User: The target is a Rad60/SUMO-like domain-containing protein from Poaceae.

Target sequence: MITLKVLDNEGRRAVHTMRTSDKLQALMDAYYAKASDVTYGTGTFMFDGSVRLRGCKTPADLDLNDGDEIEFYETQVGGGRGCA

Starting antibody Fv, each chain numbered sequentially: VH: EVQLQESGPSLVKPSQTLSLTCSVTGDSITKFDWSWIRKFPGNKLEYMGYIYNDGDIYYHPSLKSRISITRDTSKNQYYLQLNSVTTEDTATYYCASNDLPVWGAGTTVTVSS VL: DIVLTQSPATLSVTPGDSVSLSCRASQSIREILHWYQQKSHESPRLLIKYASKLESGIPSRFSGSGSGTDFTLSINSVETEDFGMYFCQQNLEEPATFGGGTKLEIK

The two are predicted to dock like this:
């Protein structure tokens, strides 16, 4: 079990505890359920400015660790969403 | 600031392969997803395909048999190949970020004998 | 593929007029609809994302509305720099697709 922290562009934090084998879609869905001012599926989740999270990936796939901070922002408008 | 620039030939003969390069500056291409888009005479826009930040690729179904999108992360470039072109492939070709609101300036390619 | 139908194909107006451009999707795309402007010899410029969210740096005379299948781009008091092509675009389902465009031209 690890706890990941999502920080949005308004400085708000949301935390999510999950197994490293669970799909990151669970973290994304939990964030959207809490962020009433954000349209579902519109955001980018990024770790360390370079590691992009996808819903079909796991924390283990991306080497995420307990306490890692995930940046959220609404920037993607082009192309497809990948493994969603 | 991320910038994109297309390069390649402006004239290609029918049945040949169209090859274009998108050079990206200002950030690593491994952070974001990137597209090739074309605008036909008559102002129709079409996504041709995308390369995702991890290197996975999507091709438009109508082009799948003759398109290739690749990248070279050491050069911070990604590429388009379109095989067996016809005059119907005459268009302005753009590279674009899927994640940032930035496009290249576009390069016009004419397919003609 | 999701087809986006834009209407009218051409809209001739005088600066100062207010206008609305329509984009209709062949199936529901929720709010996953974006608007671009393209002027002659330029690449497309993002105006509105997710149906109604104004992109940073875009004048407030631009606004968007709609969800599901029917979407509208509104320009309050058209300025001379607003003439050009306008495209809607969806990326809910692959392939991402564009509408056929609306030309906004001076009357």
């Amino acid at each position: 079990m690890i706890t990941l922290k999502v920080l949005d562009n308004e400085g708000r934090r949301a935390v999510h505890t999950m197994r490293t084998s669970d799909k990151l879609q669970a973290l994304m869905d939990a964030y959207y359920a809490k962020a009433s001012d954000v349209t579902y599926g519109t955001g980018t989740f990024m770790f360390d400015g370079s590691v992009r999270l996808r819903g079909c990936k796991t924390p283990a796939d991306l080497d995420l660790n307990d306490g890692d901070e995930i940046e959220f922002y609404e920037t993607q408008v082009g192309g497809g969403r990948g493994c969603a | 600031e991320v910038q994109l620039q297309e390069s390649g030939p402006s004239l290609v003969k029918p049945s040949q392969t169209l090859s274009l390069t998108c050079s990206v500056t200002g950030d690593s291409i491994t952070k974001f997803d990137w597209s090739w888009i074309r605008k036909f005479p008559g102002n129709k826009l079409e996504y041709m395909g995308y390369i995702y930040n991890d290197g996975d690729i999507y091709y438009h179904p109508s082009l799948k048999s003759r398109i290739s999108i690749t990248r070279d992360t050491s050069k911070n470039q990604y590429y388009l190949q379109l095989n067996s072109v016809t005059t119907e492939d005459t268009a302005t070709y753009y590279c674009a970020s899927n994640d940032l609101p930035v496009w290249g300036a576009g390069t016009t390619v004419t397919v003609s004998s | 593929d999701i087809v986006l139908t834009q209407s009218p194909a051409t809209l001739s107006v005088t600066p100062g007029d207010s206008v609305s451009l329509s984009c209709r999707a062949s199936q529901s795309i929720r709010e996953i609809l974006h608007w671009y402007q393209q002027k002659s010899h330029e690449s497309p410029r993002l105006l509105i994302k997710y149906a109604s969210k104004l992109e940073s740096g875009i004048p407030s005379r631009f606004s968007g509305s709609g969800s599901g299948t029917d979407f509208t781009l509104s320009i309050n008091s058209v300025e001379t720099e607003d003439f050009g092509m306008y495209f809607c675009q969806q990326n809910l389902e692959e392939p991402a697709t564009f509408g056929g465009g609306t030309k906004l031209e001076i009357k």

Expert: All structures and binding outcomes here are computed predictions, not measurements.

User: What is the predicted binding consequence of VL p.Tyr50Pro?

Expert: Decline. In CDR-L2, the tyrosine packs against target Thr42 and hydrogen-bonds to the backbone of Thr42 and Gln76. Proline touches Thr39 and Thr42 but cannot donate those bonds, which probably explains the loss.

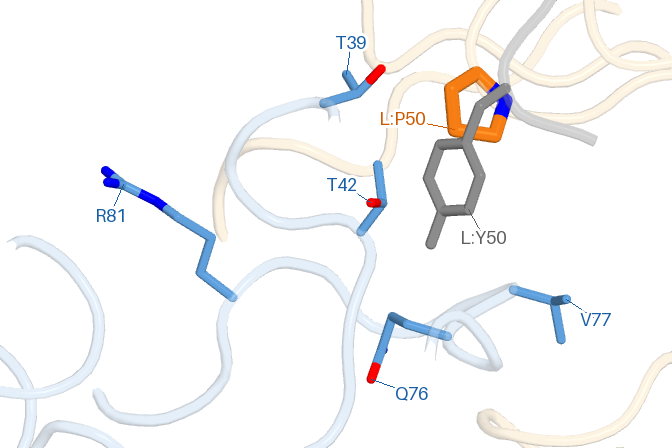
VL p.Tyr50Pro near target Thr39, Thr42 and Gln76, with the old side chain gray, the new orange and target residues blue. Each close-up shows one of several predicted models, with close polar atoms joined by dashes; the description keeps to bonds found in a majority of the models.

User: With VH p.Asp99Gln and VL p.His34Tyr together, is predicted binding worse than for the starting design?

Expert: No, it is far better, and this variant becomes the current lead. The pose shifts. In CDR-H3, VH Asp99's salt bridge to target Arg52 gives way to glutamine packing against Tyr73 and Thr75. In CDR-L1, VL His34 contacts target Val77, whereas tyrosine bonds to the Thr75 backbone and rests against Gln76. Neither mutation can be credited alone.

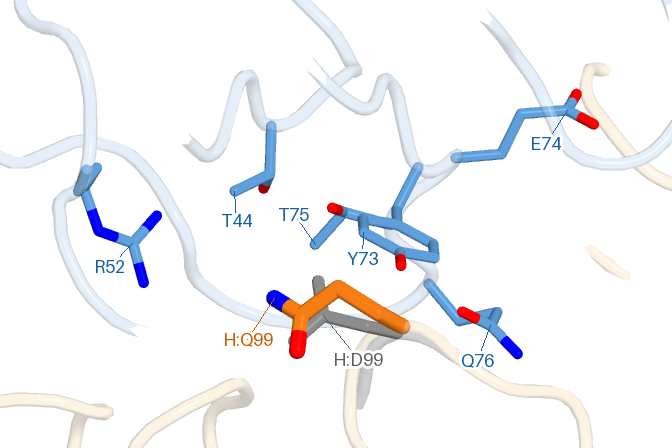
VH p.Asp99Gln near target Arg52, Tyr73 and Thr75, with the old binder overlaid on the new pose.

User: VL p.Glu31Tyr would impair recognition of the target. True?

Expert: True, recognition is predicted to suffer. The CDR-L1 glutamate packs against and hydrogen-bonds to target Thr39, while tyrosine only grazes it. The threonine's hydroxyl seems better served by a flexible acceptor than by a bulky ring.

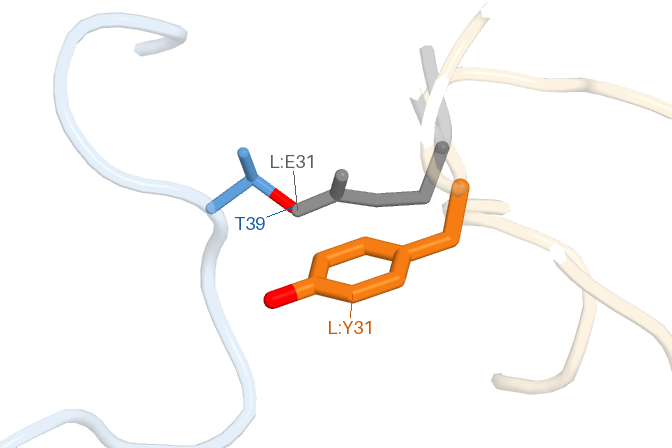
VL p.Glu31Tyr beside target Thr39.

User: What verdict describes the modelled effect of VL p.Tyr50Arg?

Expert: Decline. In the current lead, the tyrosine lies against target Val38, Thr39, Thr42 and Glu74, hydrogen-bonding to the last. Arginine gains a Glu74 salt bridge and a bond to the Asp37 backbone, but packs only against Thr39. The ring's broad coverage apparently outweighs charge pairing.

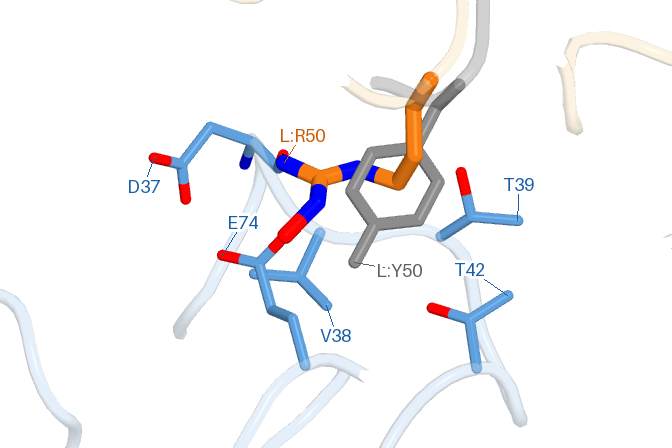
VL p.Tyr50Arg among target Asp37, Val38, Thr39, Thr42 and Glu74.

User: Does VH p.Tyr50His make a worse binder than the current lead?

Expert: Yes, predicted binding is worse. This CDR-H2 tyrosine covers target Val77 and Gly78, and histidine keeps only Gly78. The smaller, more polar ring probably suits the hydrophobic valine less well.

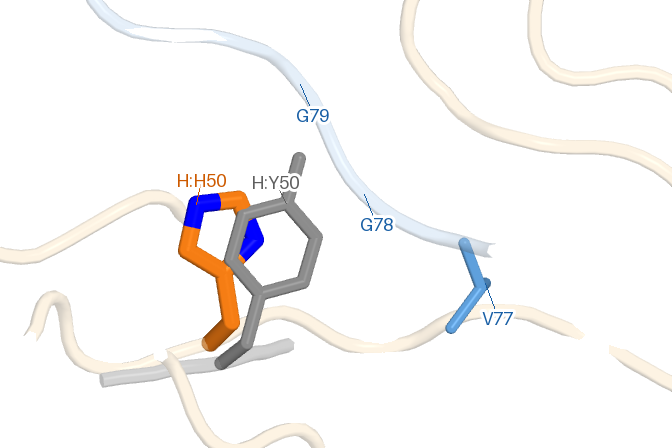
VH p.Tyr50His near target Val77, Gly78 and Gly79.

User: True or false: VL p.Tyr34Leu would impair recognition?

Expert: True, the prediction is poorer. Leucine still meets target Gln76 but has no hydroxyl for the Thr75 backbone. Other binder residues pick up bonds along this loop, apparently without compensating, so VL Tyr34 stays.

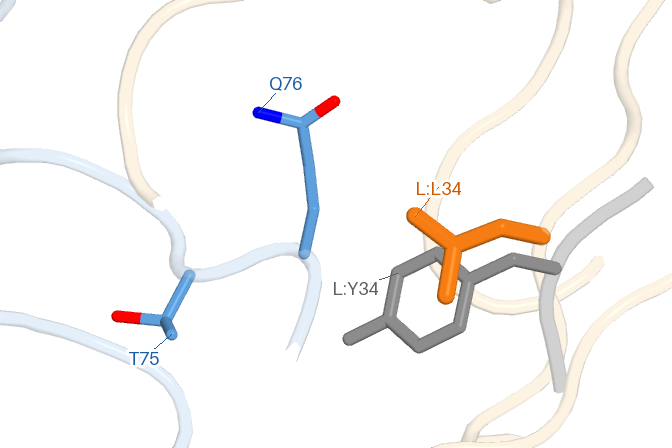
VL p.Tyr34Leu beside target Thr75 and Gln76.

User: What change in binding is expected from VH p.Leu100Val?

Expert: None. The CDR-H3 leucine uses its backbone to hydrogen-bond to target Gln76, and valine makes only glancing contact there. That bond seems dispensable, but with no gain, leucine remains.

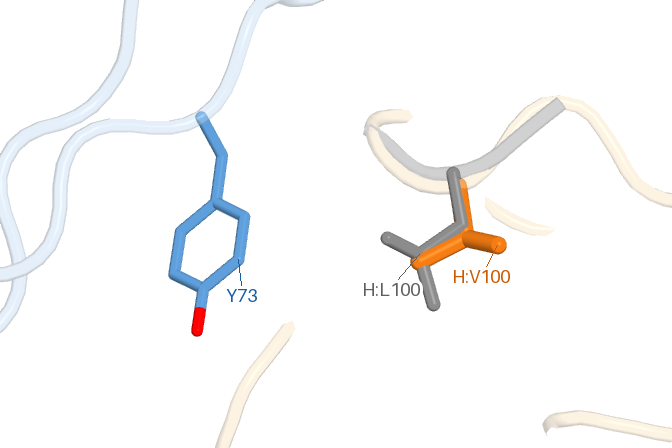
VH p.Leu100Val with target Tyr73.

User: Is binding worse than the current lead's after VL p.Leu92His?

Expert: No, it is predicted to be better, and this variant becomes the current lead. Neither side chain at this CDR-L3 position holds a stable target contact. VL Ile32 newly packs against target Thr42, so the effect may be indirect, but the contacts do not establish a cause.

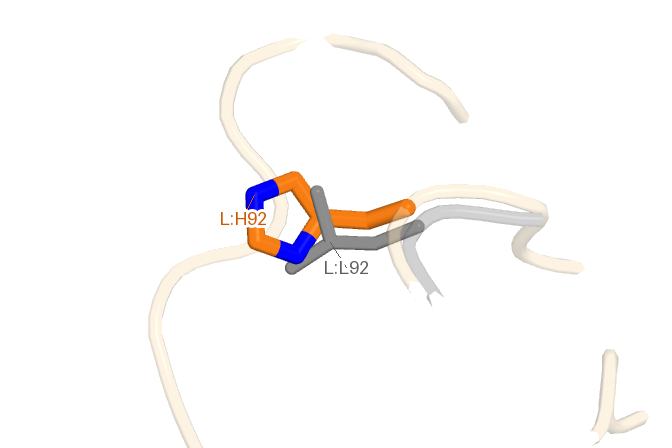
VL p.Leu92His, with no target residue close enough to draw.

User: VH p.Thr30His combined with VL p.Tyr50Arg would impair recognition. True?

Expert: True, and the predicted loss is large. In CDR-H1, histidine packs against target Ser50, which threonine only brushes. VL Arg50 again pairs with target Glu74 but gives up Thr42 packing, and VL Lys53 loses its own Glu74 bridge. Arginine alone hurts the earlier lead, making it a likely contributor, but the histidine's share is unknown.

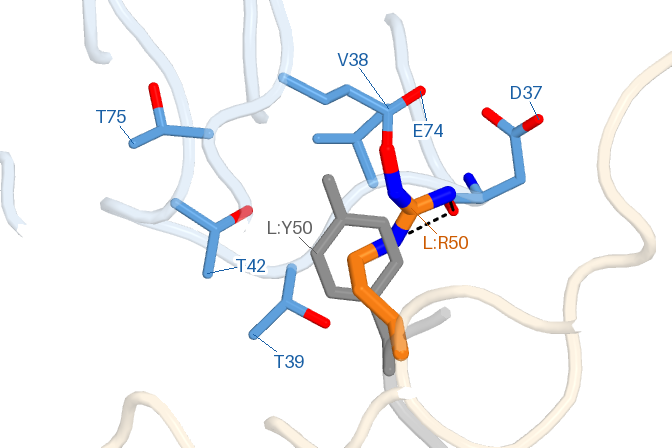
VL p.Tyr50Arg near target Asp37, Thr42 and Glu74.

User: Sum up the predicted effect of VL p.Glu94Gln.

Expert: None. The CDR-L3 glutamate scarcely reaches target Gly78, and glutamine has no lasting contact. This peripheral charge appears to matter little, and the current lead is unchanged.

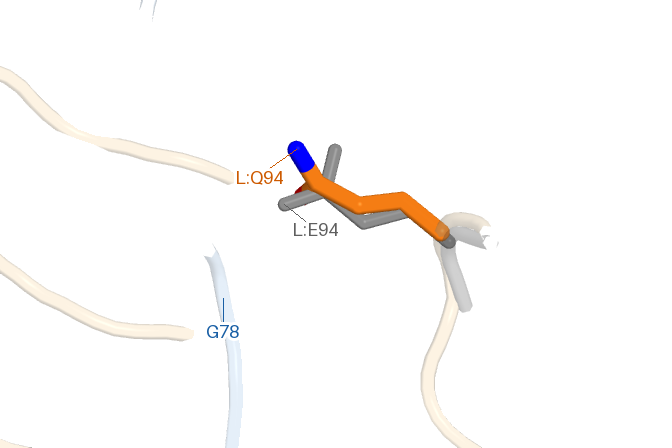
VL p.Glu94Gln near target Gly78.

User: Does VH p.Asp54Glu bind worse than the current lead?

Expert: No, predicted binding is about the same. In CDR-H2, aspartate forms a salt bridge with target Arg81. The longer glutamate keeps it, adds one to Arg54 and packs against Arg52. Either acid seems to suit this basic patch, the extra contacts bring no clear benefit, and aspartate stays.

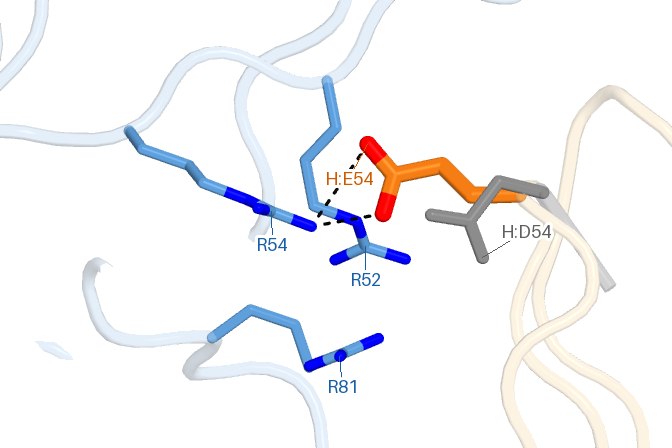
VH p.Asp54Glu among target Arg52, Arg54 and Arg81.

User: Would it be true to say that VH p.Tyr52Lys impairs recognition?

Expert: Yes, severely, according to the prediction. The CDR-H2 tyrosine packs against target Arg81, whereas lysine puts a positive charge near target Arg52. VH Asn53 and VH Asp54 also lose bonds to these arginines. Repulsion and the missing ring probably both contribute.

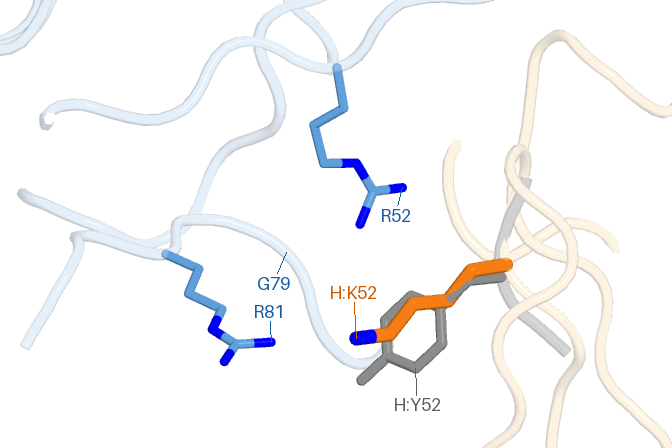
VH p.Tyr52Lys near target Arg52 and Arg81.

User: Briefly, what is the predicted consequence of VH p.Phe32Tyr with VH p.Asp33Val?

Expert: Steep decline. Both lie in CDR-H1. Either ring at VH 32 packs against target Tyr73, but valine forfeits the aspartate's salt bridge to target Arg52 and only skims Thr44. VH Asn53 loses its bonds to target Ser50 and Arg52 too. Removing the acid is the likelier cause, though neither mutation is tested alone.

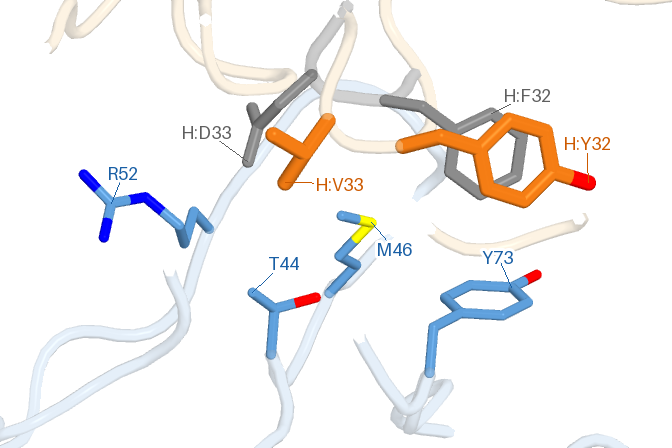
VH p.Phe32Tyr and p.Asp33Val near target Thr44, Arg52 and Tyr73.

User: Is VH p.Ser35Tyr a worse binder than the current lead?

Expert: Yes, it is predicted to be far worse. The small CDR-H1 serine sits just within reach of target Val77. With tyrosine, no reliable pose emerges, so its contacts are unknown. The ring may crowd the space this target loop occupies.

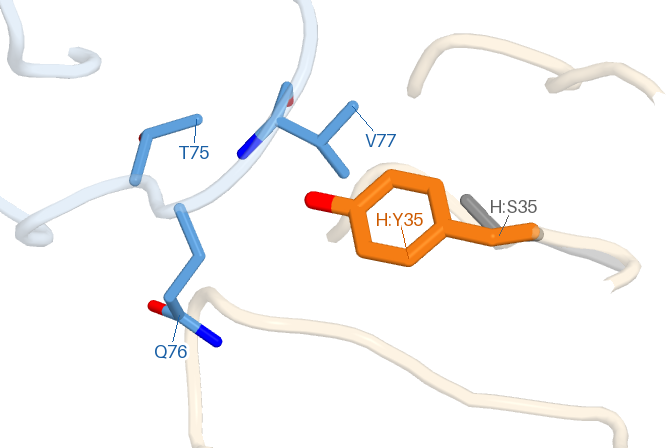
VH p.Ser35Tyr overlaid on the earlier design's pose, near target Thr75, Gln76 and Val77.

User: VH p.Tyr52Phe would impair recognition. True?

Expert: Not true; predicted recognition holds steady. Phenylalanine packs against target Arg81 just as tyrosine does. Taken with the lysine variant, this suggests that an uncharged ring matters and the hydroxyl does not. The current lead keeps tyrosine.

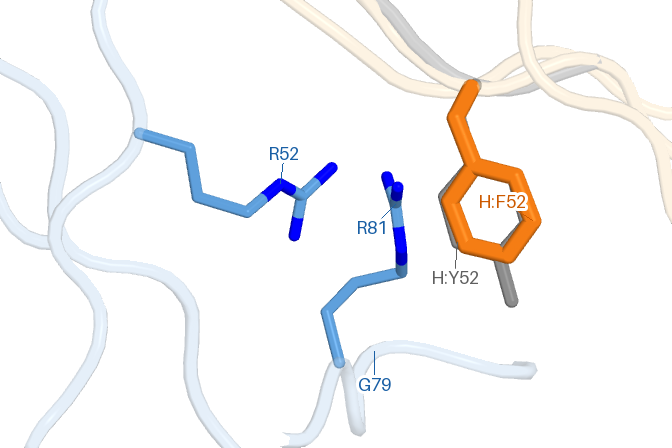
VH p.Tyr52Phe near target Arg52 and Arg81.

User: Give a verdict on the expected change in binding with VH p.Lys31Arg.

Expert: None. The CDR-H1 lysine rests against target Gly49, while arginine forms a salt bridge with Glu71 and a hydrogen bond to Tyr73. These contacts do not explain the lack of gain, and lysine is retained.

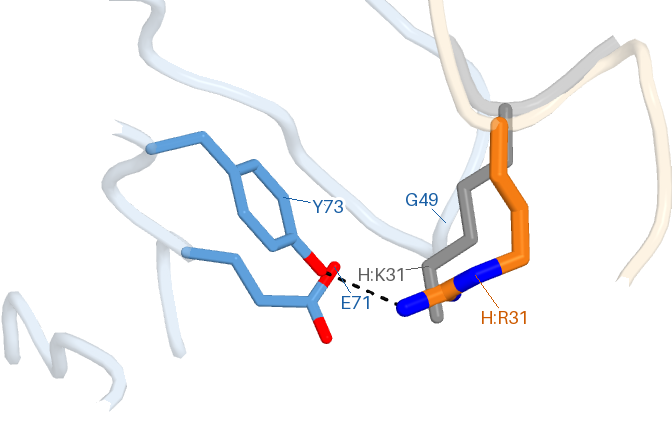
VH p.Lys31Arg near target Gly49, Glu71 and Tyr73.

User: Does VL p.Lys53His leave binding worse than the current lead's?

Expert: Yes, it is modelled as worse. The CDR-L2 lysine forms salt bridges with target Glu10, Asp37 and Glu74. Histidine, shorter and mostly neutral, keeps only Asp37, through packing and a bond to its backbone. This acidic cluster appears to need a full positive charge.

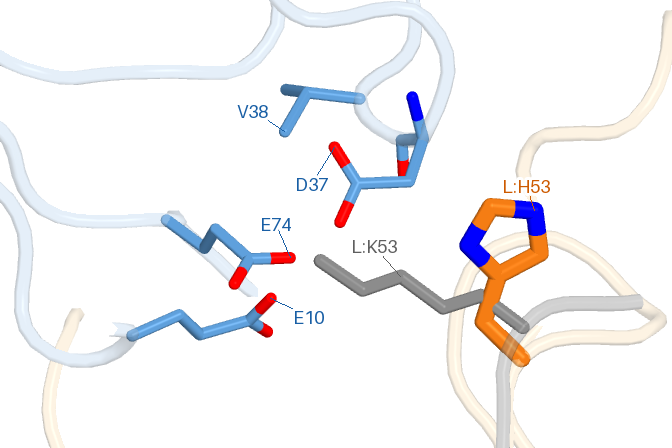
VL p.Lys53His near target Glu10, Asp37 and Glu74.

User: True or false: VH p.Gln99Ser would impair recognition?

Expert: True, with a large predicted drop. Glutamine packs against target Tyr73 and Thr75 and hydrogen-bonds to Thr75. Serine makes only faint contact from Tyr73 to Gln76, probably because it is too short to fill the site.

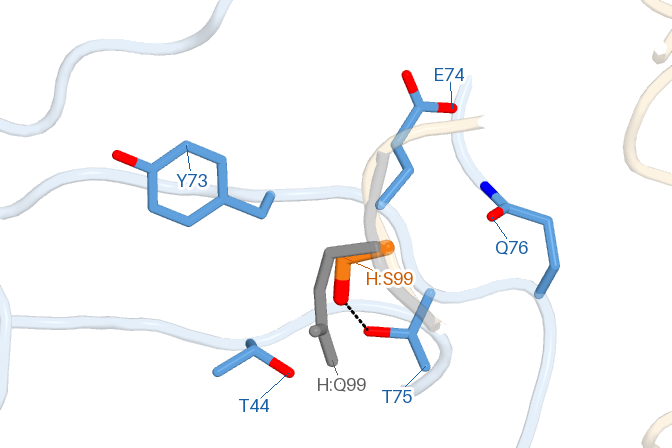
VH p.Gln99Ser near target Tyr73, Glu74, Thr75 and Gln76.

User: Which design is best overall?

Expert: The one carrying VH p.Asp99Gln, VL p.His34Tyr and VL p.Leu92His. Its modelled interface is confident, and it is predicted to bind far better than the starting design.

Its sequence: VH: EVQLQESGPSLVKPSQTLSLTCSVTGDSITKFDWSWIRKFPGNKLEYMGYIYNDGDIYYHPSLKSRISITRDTSKNQYYLQLNSVTTEDTATYYCASNQLPVWGAGTTVTVSS VL: DIVLTQSPATLSVTPGDSVSLSCRASQSIREILYWYQQKSHESPRLLIKYASKLESGIPSRFSGSGSGTDFTLSINSVETEDFGMYFCQQNHEEPATFGGGTKLEIK

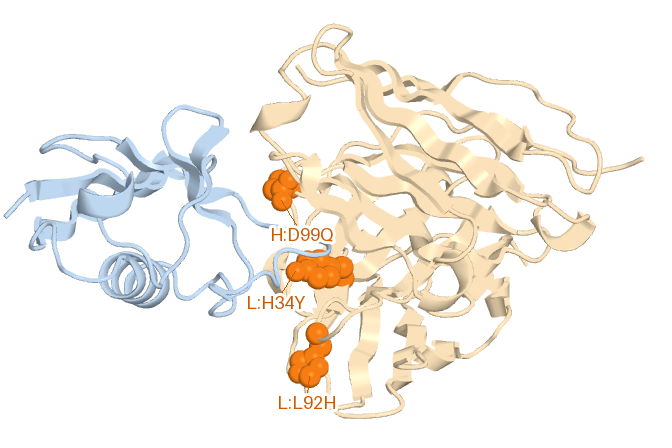
The final complex, with the target pale blue, the binder pale orange and the side chains that differ from the start as orange spheres.

User: What does this target want from a binder?

Expert: The predictions favor a close fit along target Tyr73 to Gly78: a long, neutral polar side chain at VH Gln99, a hydroxyl-bearing ring at VL Tyr34, a large ring at VH Tyr50 and a small residue at VH Ser35. Around target Thr39 and Thr42, they favor VL Tyr50 for packing and VL Glu31 for hydrogen bonding. They also prefer VL His92 to leucine, for unclear reasons.

Complementary charges flank this core. VL Lys53 meets target Glu10, Asp37 and Glu74, while acids at VH 33 and VH 54 and an aromatic ring at VH 52 face target Arg52 and Arg81. Conservative swaps are tolerated at VH 31, VH 54, VH 100 and VL 94.

The predictions disfavor positive charge at VH 52, bulk at VH 35, shortening VH Gln99, replacing VL Tyr34 or the tyrosine at either chain's position 50, and removing the charge of VL Lys53 or, probably, VH Asp33.